# A nanobody against a T9SS sorting domain

Our target was a T9SS type A sorting domain-containing protein from Bacteroidota, possibly just one domain of it. The site lay mostly along its β-strands and the adjoining loops, mixing hydrophobic and charged side chains.

The target sequence: MYLDKESCHIHFGLGARQIQLYNLQGKVIREWLVPQGCIFMDVSLKNLPTGIYLFRVTENQGVKGMRVVKI

The starting nanobody: QVQLQESGGGLVQAGGSLRLSCAAAGRTSSINNIGWFRQAPGKEREFVGTMFFGSGNIYYADSVKGRFIISRDNAKNTVYLQMNSLKPEDTAVYYCAANVDDYRTGRSGYYWGQGTQVTVSS

Predicted complex (target, then binder):
Amino acid sequence: MYLDKESCHIHFGLGARQIQLYNLQGKVIREWLVPQGCIFMDVSLKNLPTGIYLFRVTENQGVKGMRVVKI
Amino acid sequence: QVQLQESGGGLVQAGGSLRLSCAAAGRTSSINNIGWFRQAPGKEREFVGTMFFGSGNIYYADSVKGRFIISRDNAKNTVYLQMNSLKPEDTAVYYCAANVDDYRTGRSGYYWGQGTQVTVSS
Repeated sequence: MYLDKESCHIHFGLGARQIQLYNLQGKVIREWLVPQGCIFMDVSLKNLPTGIYLFRVTENQGVKGMRVVKI
Repeated sequence: QVQLQESGGGLVQAGGSLRLSCAAAGRTSSINNIGWFRQAPGKEREFVGTMFFGSGNIYYADSVKGRFIISRDNAKNTVYLQMNSLKPEDTAVYYCAANVDDYRTGRSGYYWGQGTQVTVSS
């Protein structure tokens, strides 16, 4: 995962269905549906304050978390 | 608040080519990606491919990789699907869909076109 112009490139396994972005208070602040068959997705962090956020990727086999720092 | 309109569908012989267009209108600057999906009668809708606007990356389903090409004309807010080496199993209604960010609410929305029929005869 890396940032490019406030875009975040996220890799995940087959079967991913949803990506959610949480702030540190546990609030879902953005969410995206993942098209069936995609193993990566570019998502925008535009207009978010600088800070630490958590991605949650819901997959067929479970849930994965990834921390991101927006500068 | 994005409107999508597909065009370019039709009848074509196996082995032929068609180019579909997806014209986007409205708040197009908030589009994260535009993708192509297809649905044959009695089957589930199938992912075909998508273009991510921020990175420019393009991803294809395995079933079309090497035959279909997604491109974009930024001046016209139009995404194209060039379909080459068409097979009868590519027969379907093709839809474009945009994942659009709403920065006021923090929620993304999906907007779908009406669909265009592609029929590939053997």

Numbering ran sequentially along each chain, without an antibody scheme. Every structure and every effect on binding here was a computed prediction, never a measurement. Each candidate was built on the incumbent, the best design so far, beginning with a nanobody that could not be placed reliably on the target.

## CDR3 and CDR1

The first candidate carried N99->R, T105->D and S108->N, all in CDR3, and predicted binding came out weaker than for the incumbent. It added opposite charges to the loop, but neither design docked convincingly, so no contact explained the difference.

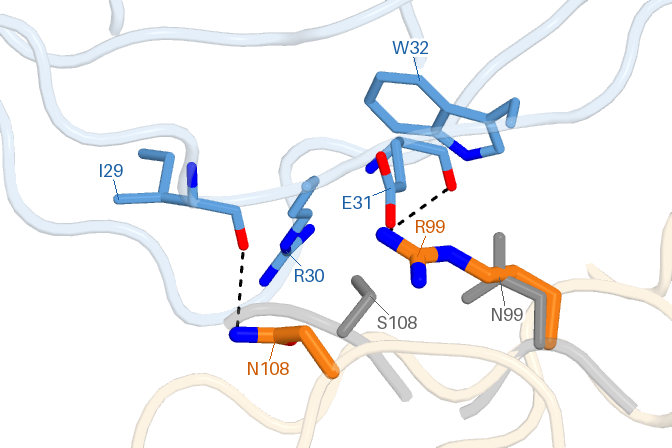
N99->R and S108->N near target I29, R30, E31 and W32, with old side chains gray, new ones orange and target residues blue. Only one of the repeated predictions is pictured each time, with dashes for its possible hydrogen bonds; the text goes by what most predictions agree on, which may be fewer bonds.

N33->W in CDR1, with N99->F in CDR3, made a poorer predicted binder. Aromatic rings offered more surface for burial than the asparagines, yet the placement remained uncertain.

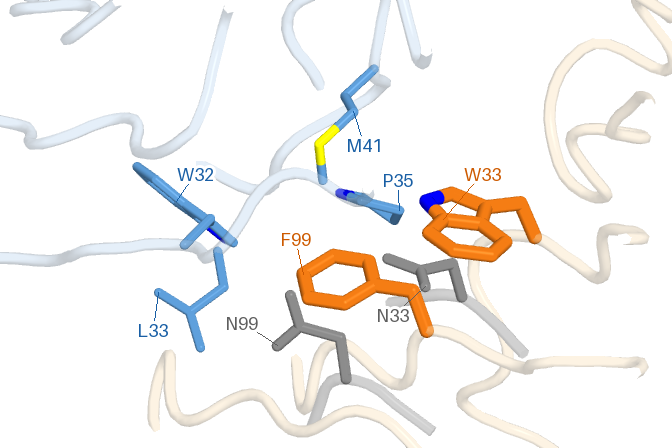
N99->F and N33->W near target W32, L33, P35 and M41.

## CDR2 and the strand around target F40

The candidate with Y59->A in CDR2 was predicted to bind more strongly, and became the incumbent. A definite pose appeared, with A59 resting against target F40. My inference was that a methyl group left room for that ring where tyrosine had crowded it.

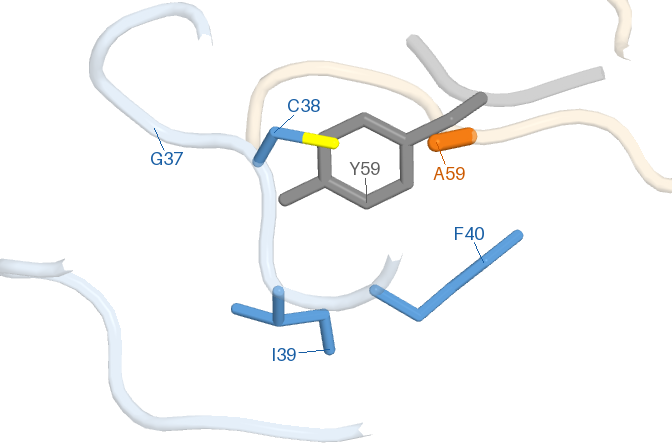
Y59->A beside target G37, C38, I39 and F40.

Carrying F52->I in CDR2 and S108->D in CDR3, the binder was severely impaired in predicted binding. Its F52 had lain across target F40, M41 and D42, while its S108 had hydrogen-bonded to the backbone of target E31 and touched W32. The pose was lost, perhaps because a flat ring had gone, or because an acid had arrived beside a glutamate.

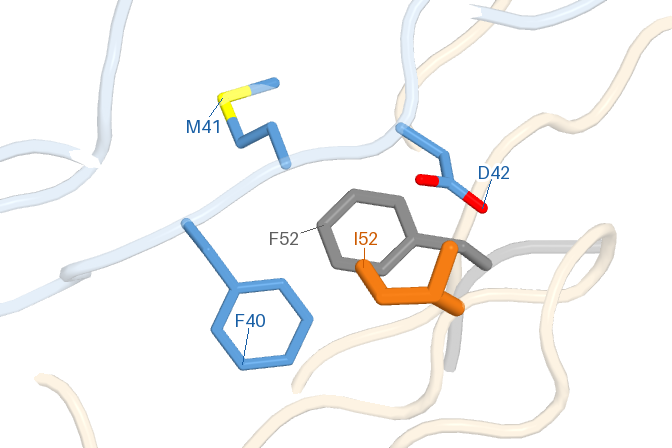
F52->I beside target F40, M41 and D42.

With F52->I and A59->S, both in CDR2, the modelled interaction lost much of its strength. Both original residues had pressed on target F40, and the variant no longer docked reliably. Isoleucine was again a suspect, though serine also put a hydroxyl into a hydrophobic contact.

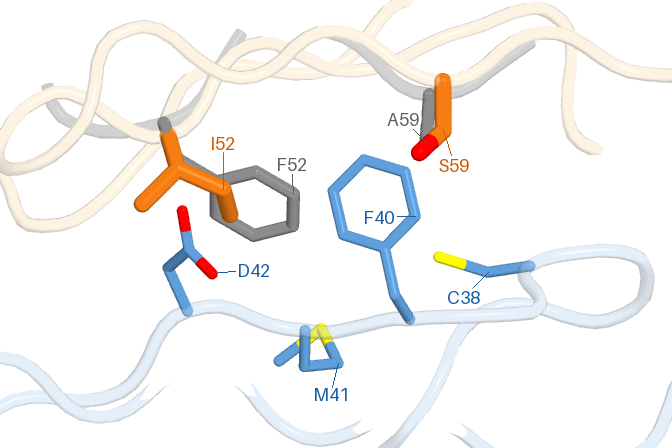
F52->I and A59->S near target C38, F40, M41 and D42, overlaid on the earlier pose.

For F52->E and S55->N in CDR2, plus G106->M in CDR3, the computed call was that binding was sharply down. The binder's S55 had hydrogen-bonded to target D42, and its G106 had paired backbones with target E31. No dependable pose survived. Swapping the ring for an acid near D42 looked unfavorable, but the three effects were inseparable.

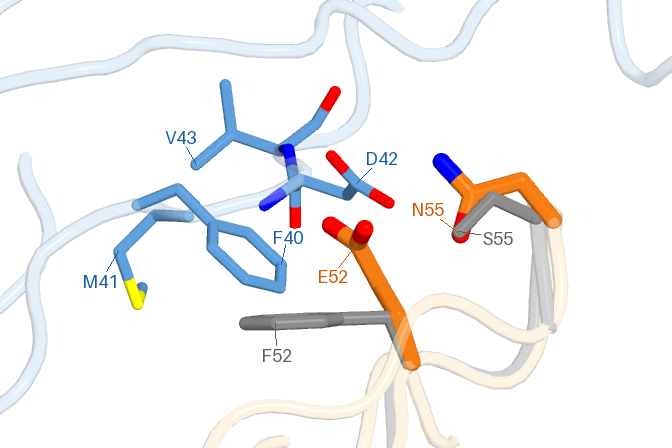
F52->E and S55->N near target F40, M41, D42 and V43, overlaid on the earlier pose.

## Around target E31, W32 and M41

With D101->R alone, in CDR3, predicted binding came out far weaker. The aspartate had hydrogen-bonded to target W32, and with arginine the placement became uncertain. A long, positive side chain probably could not replace a short hydrogen-bond acceptor beside that indole.

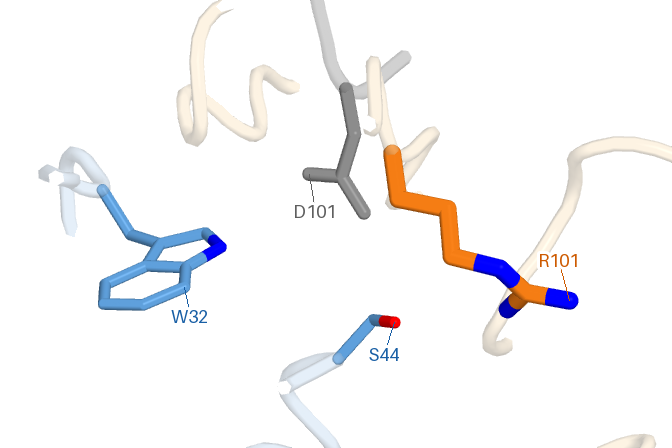
D101->R near target W32 and S44.

N33->M in CDR1 and F52->Y in CDR2 made a poorer predicted binder. The binder's N33 had only grazed target M41, whereas its F52 had covered F40 through D42. Tyrosine kept the ring, but the pose still dissolved; either its hydroxyl or the longer methionine might have been responsible.

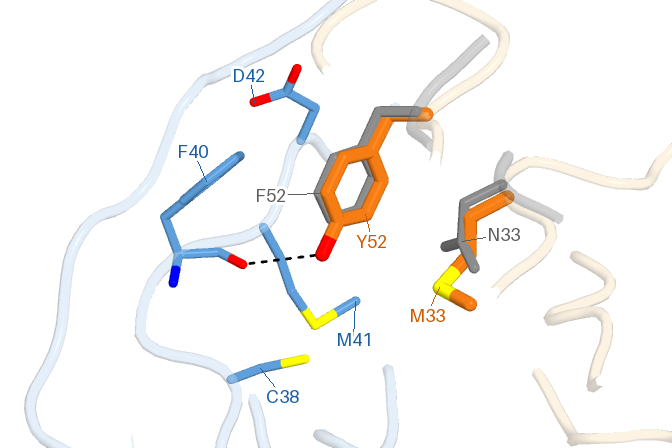
F52->Y and N33->M near target C38, F40, M41 and D42.

The candidate with I58->T in CDR2, and D101->G and R107->K in CDR3, was predicted to bind much less strongly. It had no settled pose. The binder's I58 had merely brushed target F40, and lysine kept the charge behind R107's salt bridge to target E31. Glycine, however, removed the side chain bonding to target W32, making it my leading suspect.

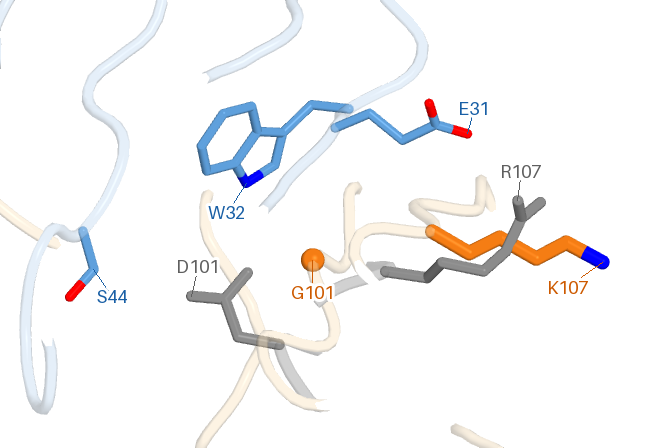
R107->K and D101->G near target E31, W32 and S44.

Carrying G106->Q and R107->E in CDR3, the binder was essentially unchanged in predicted binding. Both positions let go of target E31, salt bridge included, as did binder S108, and binder Y103 left target R30. Meanwhile, binder N32 and N99 settled against target W32, and N32 bonded to the backbone of target S44. These gains apparently offset the losses, and the incumbent stayed.

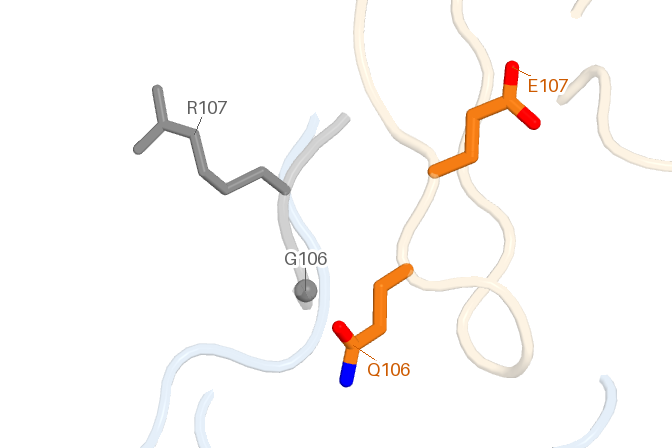
G106->Q and R107->E, with the old binder overlaid on the new pose and no target residue close enough to draw.

## The patch at target L33

With N33->D in CDR1 and Y110->F in CDR3, the modelled interaction gained strength, giving a new incumbent. Binder Y110 had skimmed target L33 and P35; phenylalanine sat firmly against L33, plausibly suiting leucine better without the hydroxyl. Binder D33 still only grazed target M41, and neither mutation was tested alone.

Elsewhere, binder N32 and N99 gained the contacts seen in the previous candidate. Binder N57 left target F40, Y103 left target R30, and G106 lost its backbone bond to target E31.

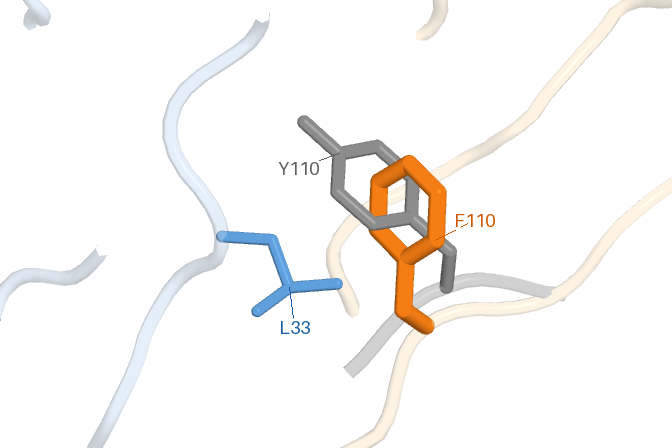
Y110->F beside target L33, with the old binder overlaid on the new pose.

For I58->L in CDR2 and F110->D in CDR3, the computed call was a steep fall in binding. The docking became unreliable. The first was a mild swap at the fringe of target F40, so the likelier cause was replacing the ring against target L33 with a charge.

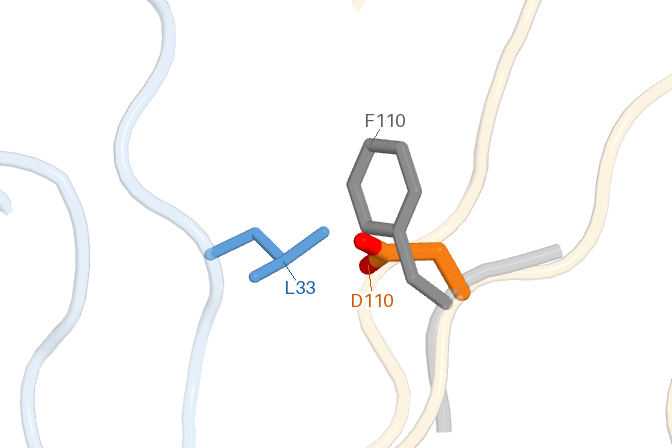
F110->D beside target L33, overlaid on the earlier pose.

## Between target W32 and S44

With N32->F in CDR1, and S55->Q and I58->W in CDR2, predicted binding came out far weaker. Binder N32 had rested on target W32 while bonding to the backbone of D42 and S44, and binder S55 had bonded to target D42. All three replacements were larger, and the pose vanished, perhaps through crowding or the loss of N32's amide.

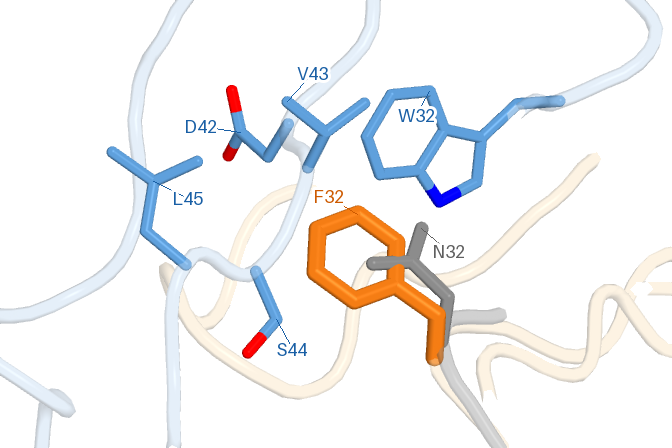
N32->F among target W32, D42, V43, S44 and L45, overlaid on the earlier pose.

N57->M in CDR2 and D101->S in CDR3 made a much poorer predicted binder. Binder N57 had hydrogen-bonded to target D42, while binder D101 had lain against target R30 and W32, bonding to the latter. Methionine offered no donor and serine may have lacked the reach; no convincing pose remained.

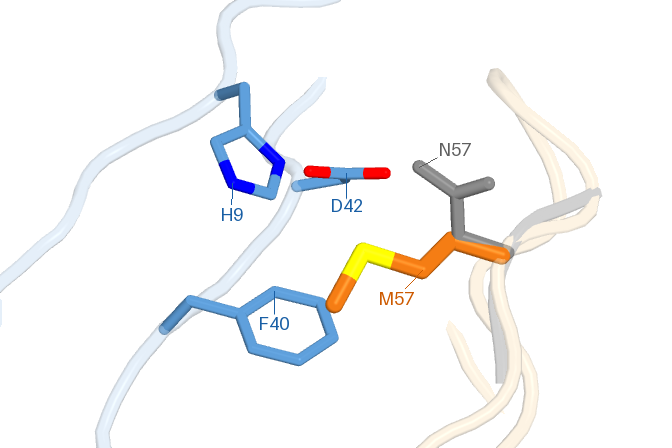
N57->M near target H9, F40 and D42, overlaid on the earlier pose.

The candidate with N32->G in CDR1, and D101->F and S108->K in CDR3, was predicted to bind far less strongly. It stripped the polar groups flanking target W32, along with the hydroxyl near the backbone of target E31. Any of these could have cost it the pose, despite lysine's complementary charge.

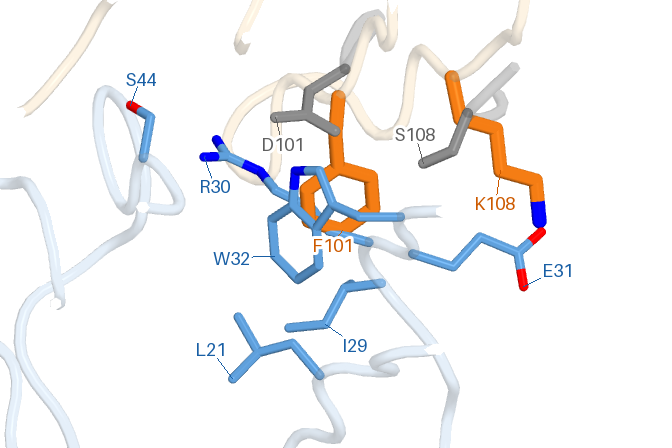
D101->F and S108->K near target R30, E31, W32 and S44, overlaid on the earlier pose.

## Target W32 and the rim of the site

Carrying G54->L in CDR2 and N99->Y in CDR3, the binder was heavily impaired in predicted binding. Its G54 had just reached target D4 and S7, while its N99 had nestled against target W32 and bonded to the backbone of L33. Both mutations added bulk, and either might have dislodged the pose.

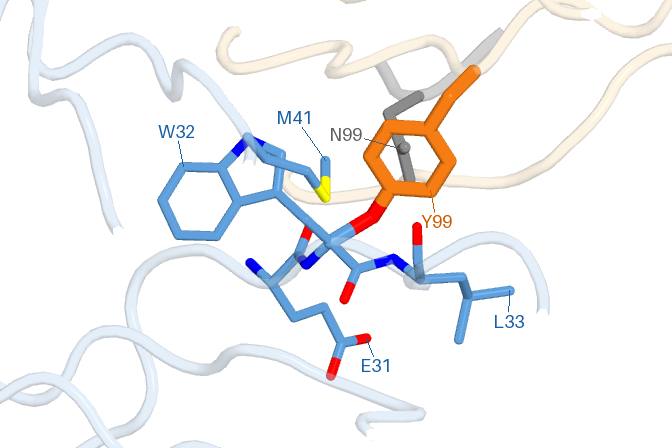
N99->Y near target E31, W32, L33 and M41.

With N32->D in CDR1, A59->Y in CDR2 and D101->E in CDR3, the modelled interaction weakened greatly. No reliable pose emerged. Aspartate lacked the amide donor that N32 had offered the target backbone, and glutamate lengthened the side chain beside target W32. Tyrosine undid the earlier gain at target F40, which alone might have sufficed.

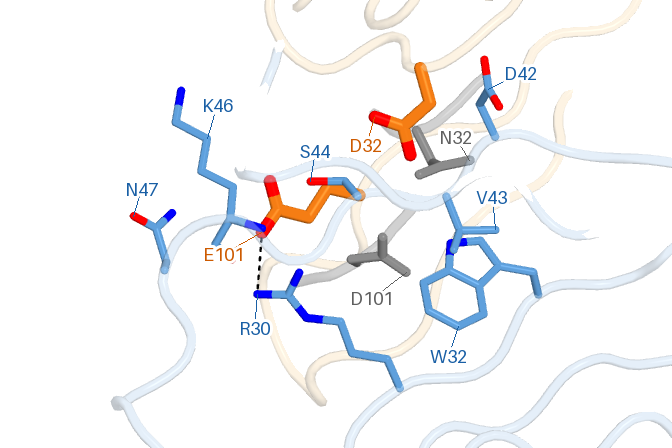
N32->D and D101->E near target R30, W32, D42 and S44.

For S29->F in CDR1, G54->L in CDR2 and D101->N in CDR3, the computed call was that binding was up by a wide margin, and this became the incumbent. Binder position 29 made no lasting contact before or after. Binder L54 now lay against target E6, S7 and S44, filling space that glycine had left empty. Binder N101 kept aspartate's contacts with target R30 and W32 and added a hydrogen bond to the backbone of E31, plausibly through its amide donor.

The credit could not be divided, but leucine's fit here pointed to N99->Y as the trouble in the earlier pairing.

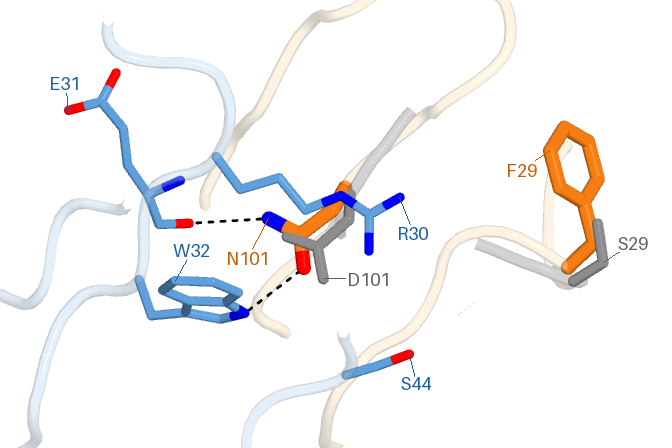
D101->N and S29->F, with target R30, E31, W32 and S44.

## What the target asked of a binder

That candidate was the best overall, confidently placed and predicted to bind far better than the start. It retained S29->F, N33->D, G54->L, Y59->A, D101->N and Y110->F.

Its sequence: QVQLQESGGGLVQAGGSLRLSCAAAGRTFSINDIGWFRQAPGKEREFVGTMFFLSGNIAYADSVKGRFIISRDNAKNTVYLQMNSLKPEDTAVYYCAANVNDYRTGRSGFYWGQGTQVTVSS

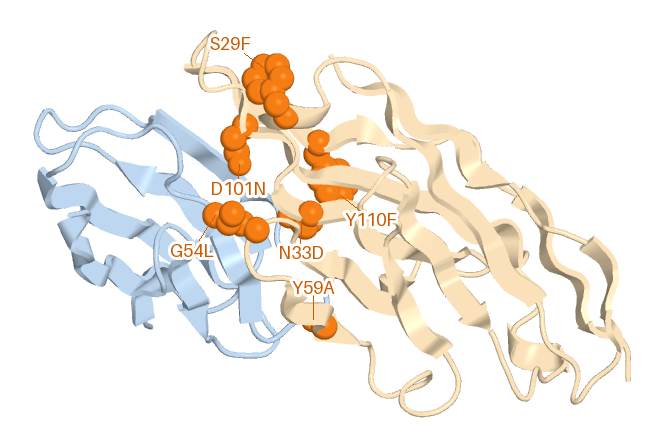
The whole final complex, with the target pale blue, the binder pale orange and side chains differing from the start as orange spheres.

The predictions favored short amides at binder positions 32, 99 and 101, surrounding target W32 and bonding to the nearby backbone. The best design also had small polar partners, S55 and N57 for target D42 and S108 for the backbone of target E31.

For packing, they favored binder F52 across target F40 to D42, a small A59 beside F40, F110 on target L33 and L54 at the rim. Framework residues F37 and F47 covered target P35, and binder Y103 met target N47, though none was varied.

They argued against tyrosine at binder position 59 and arginine at 101. Less certainly, because the mutations came in groups, they disfavored replacing F52 or N32, adding bulk at 99, and placing an acid at 110.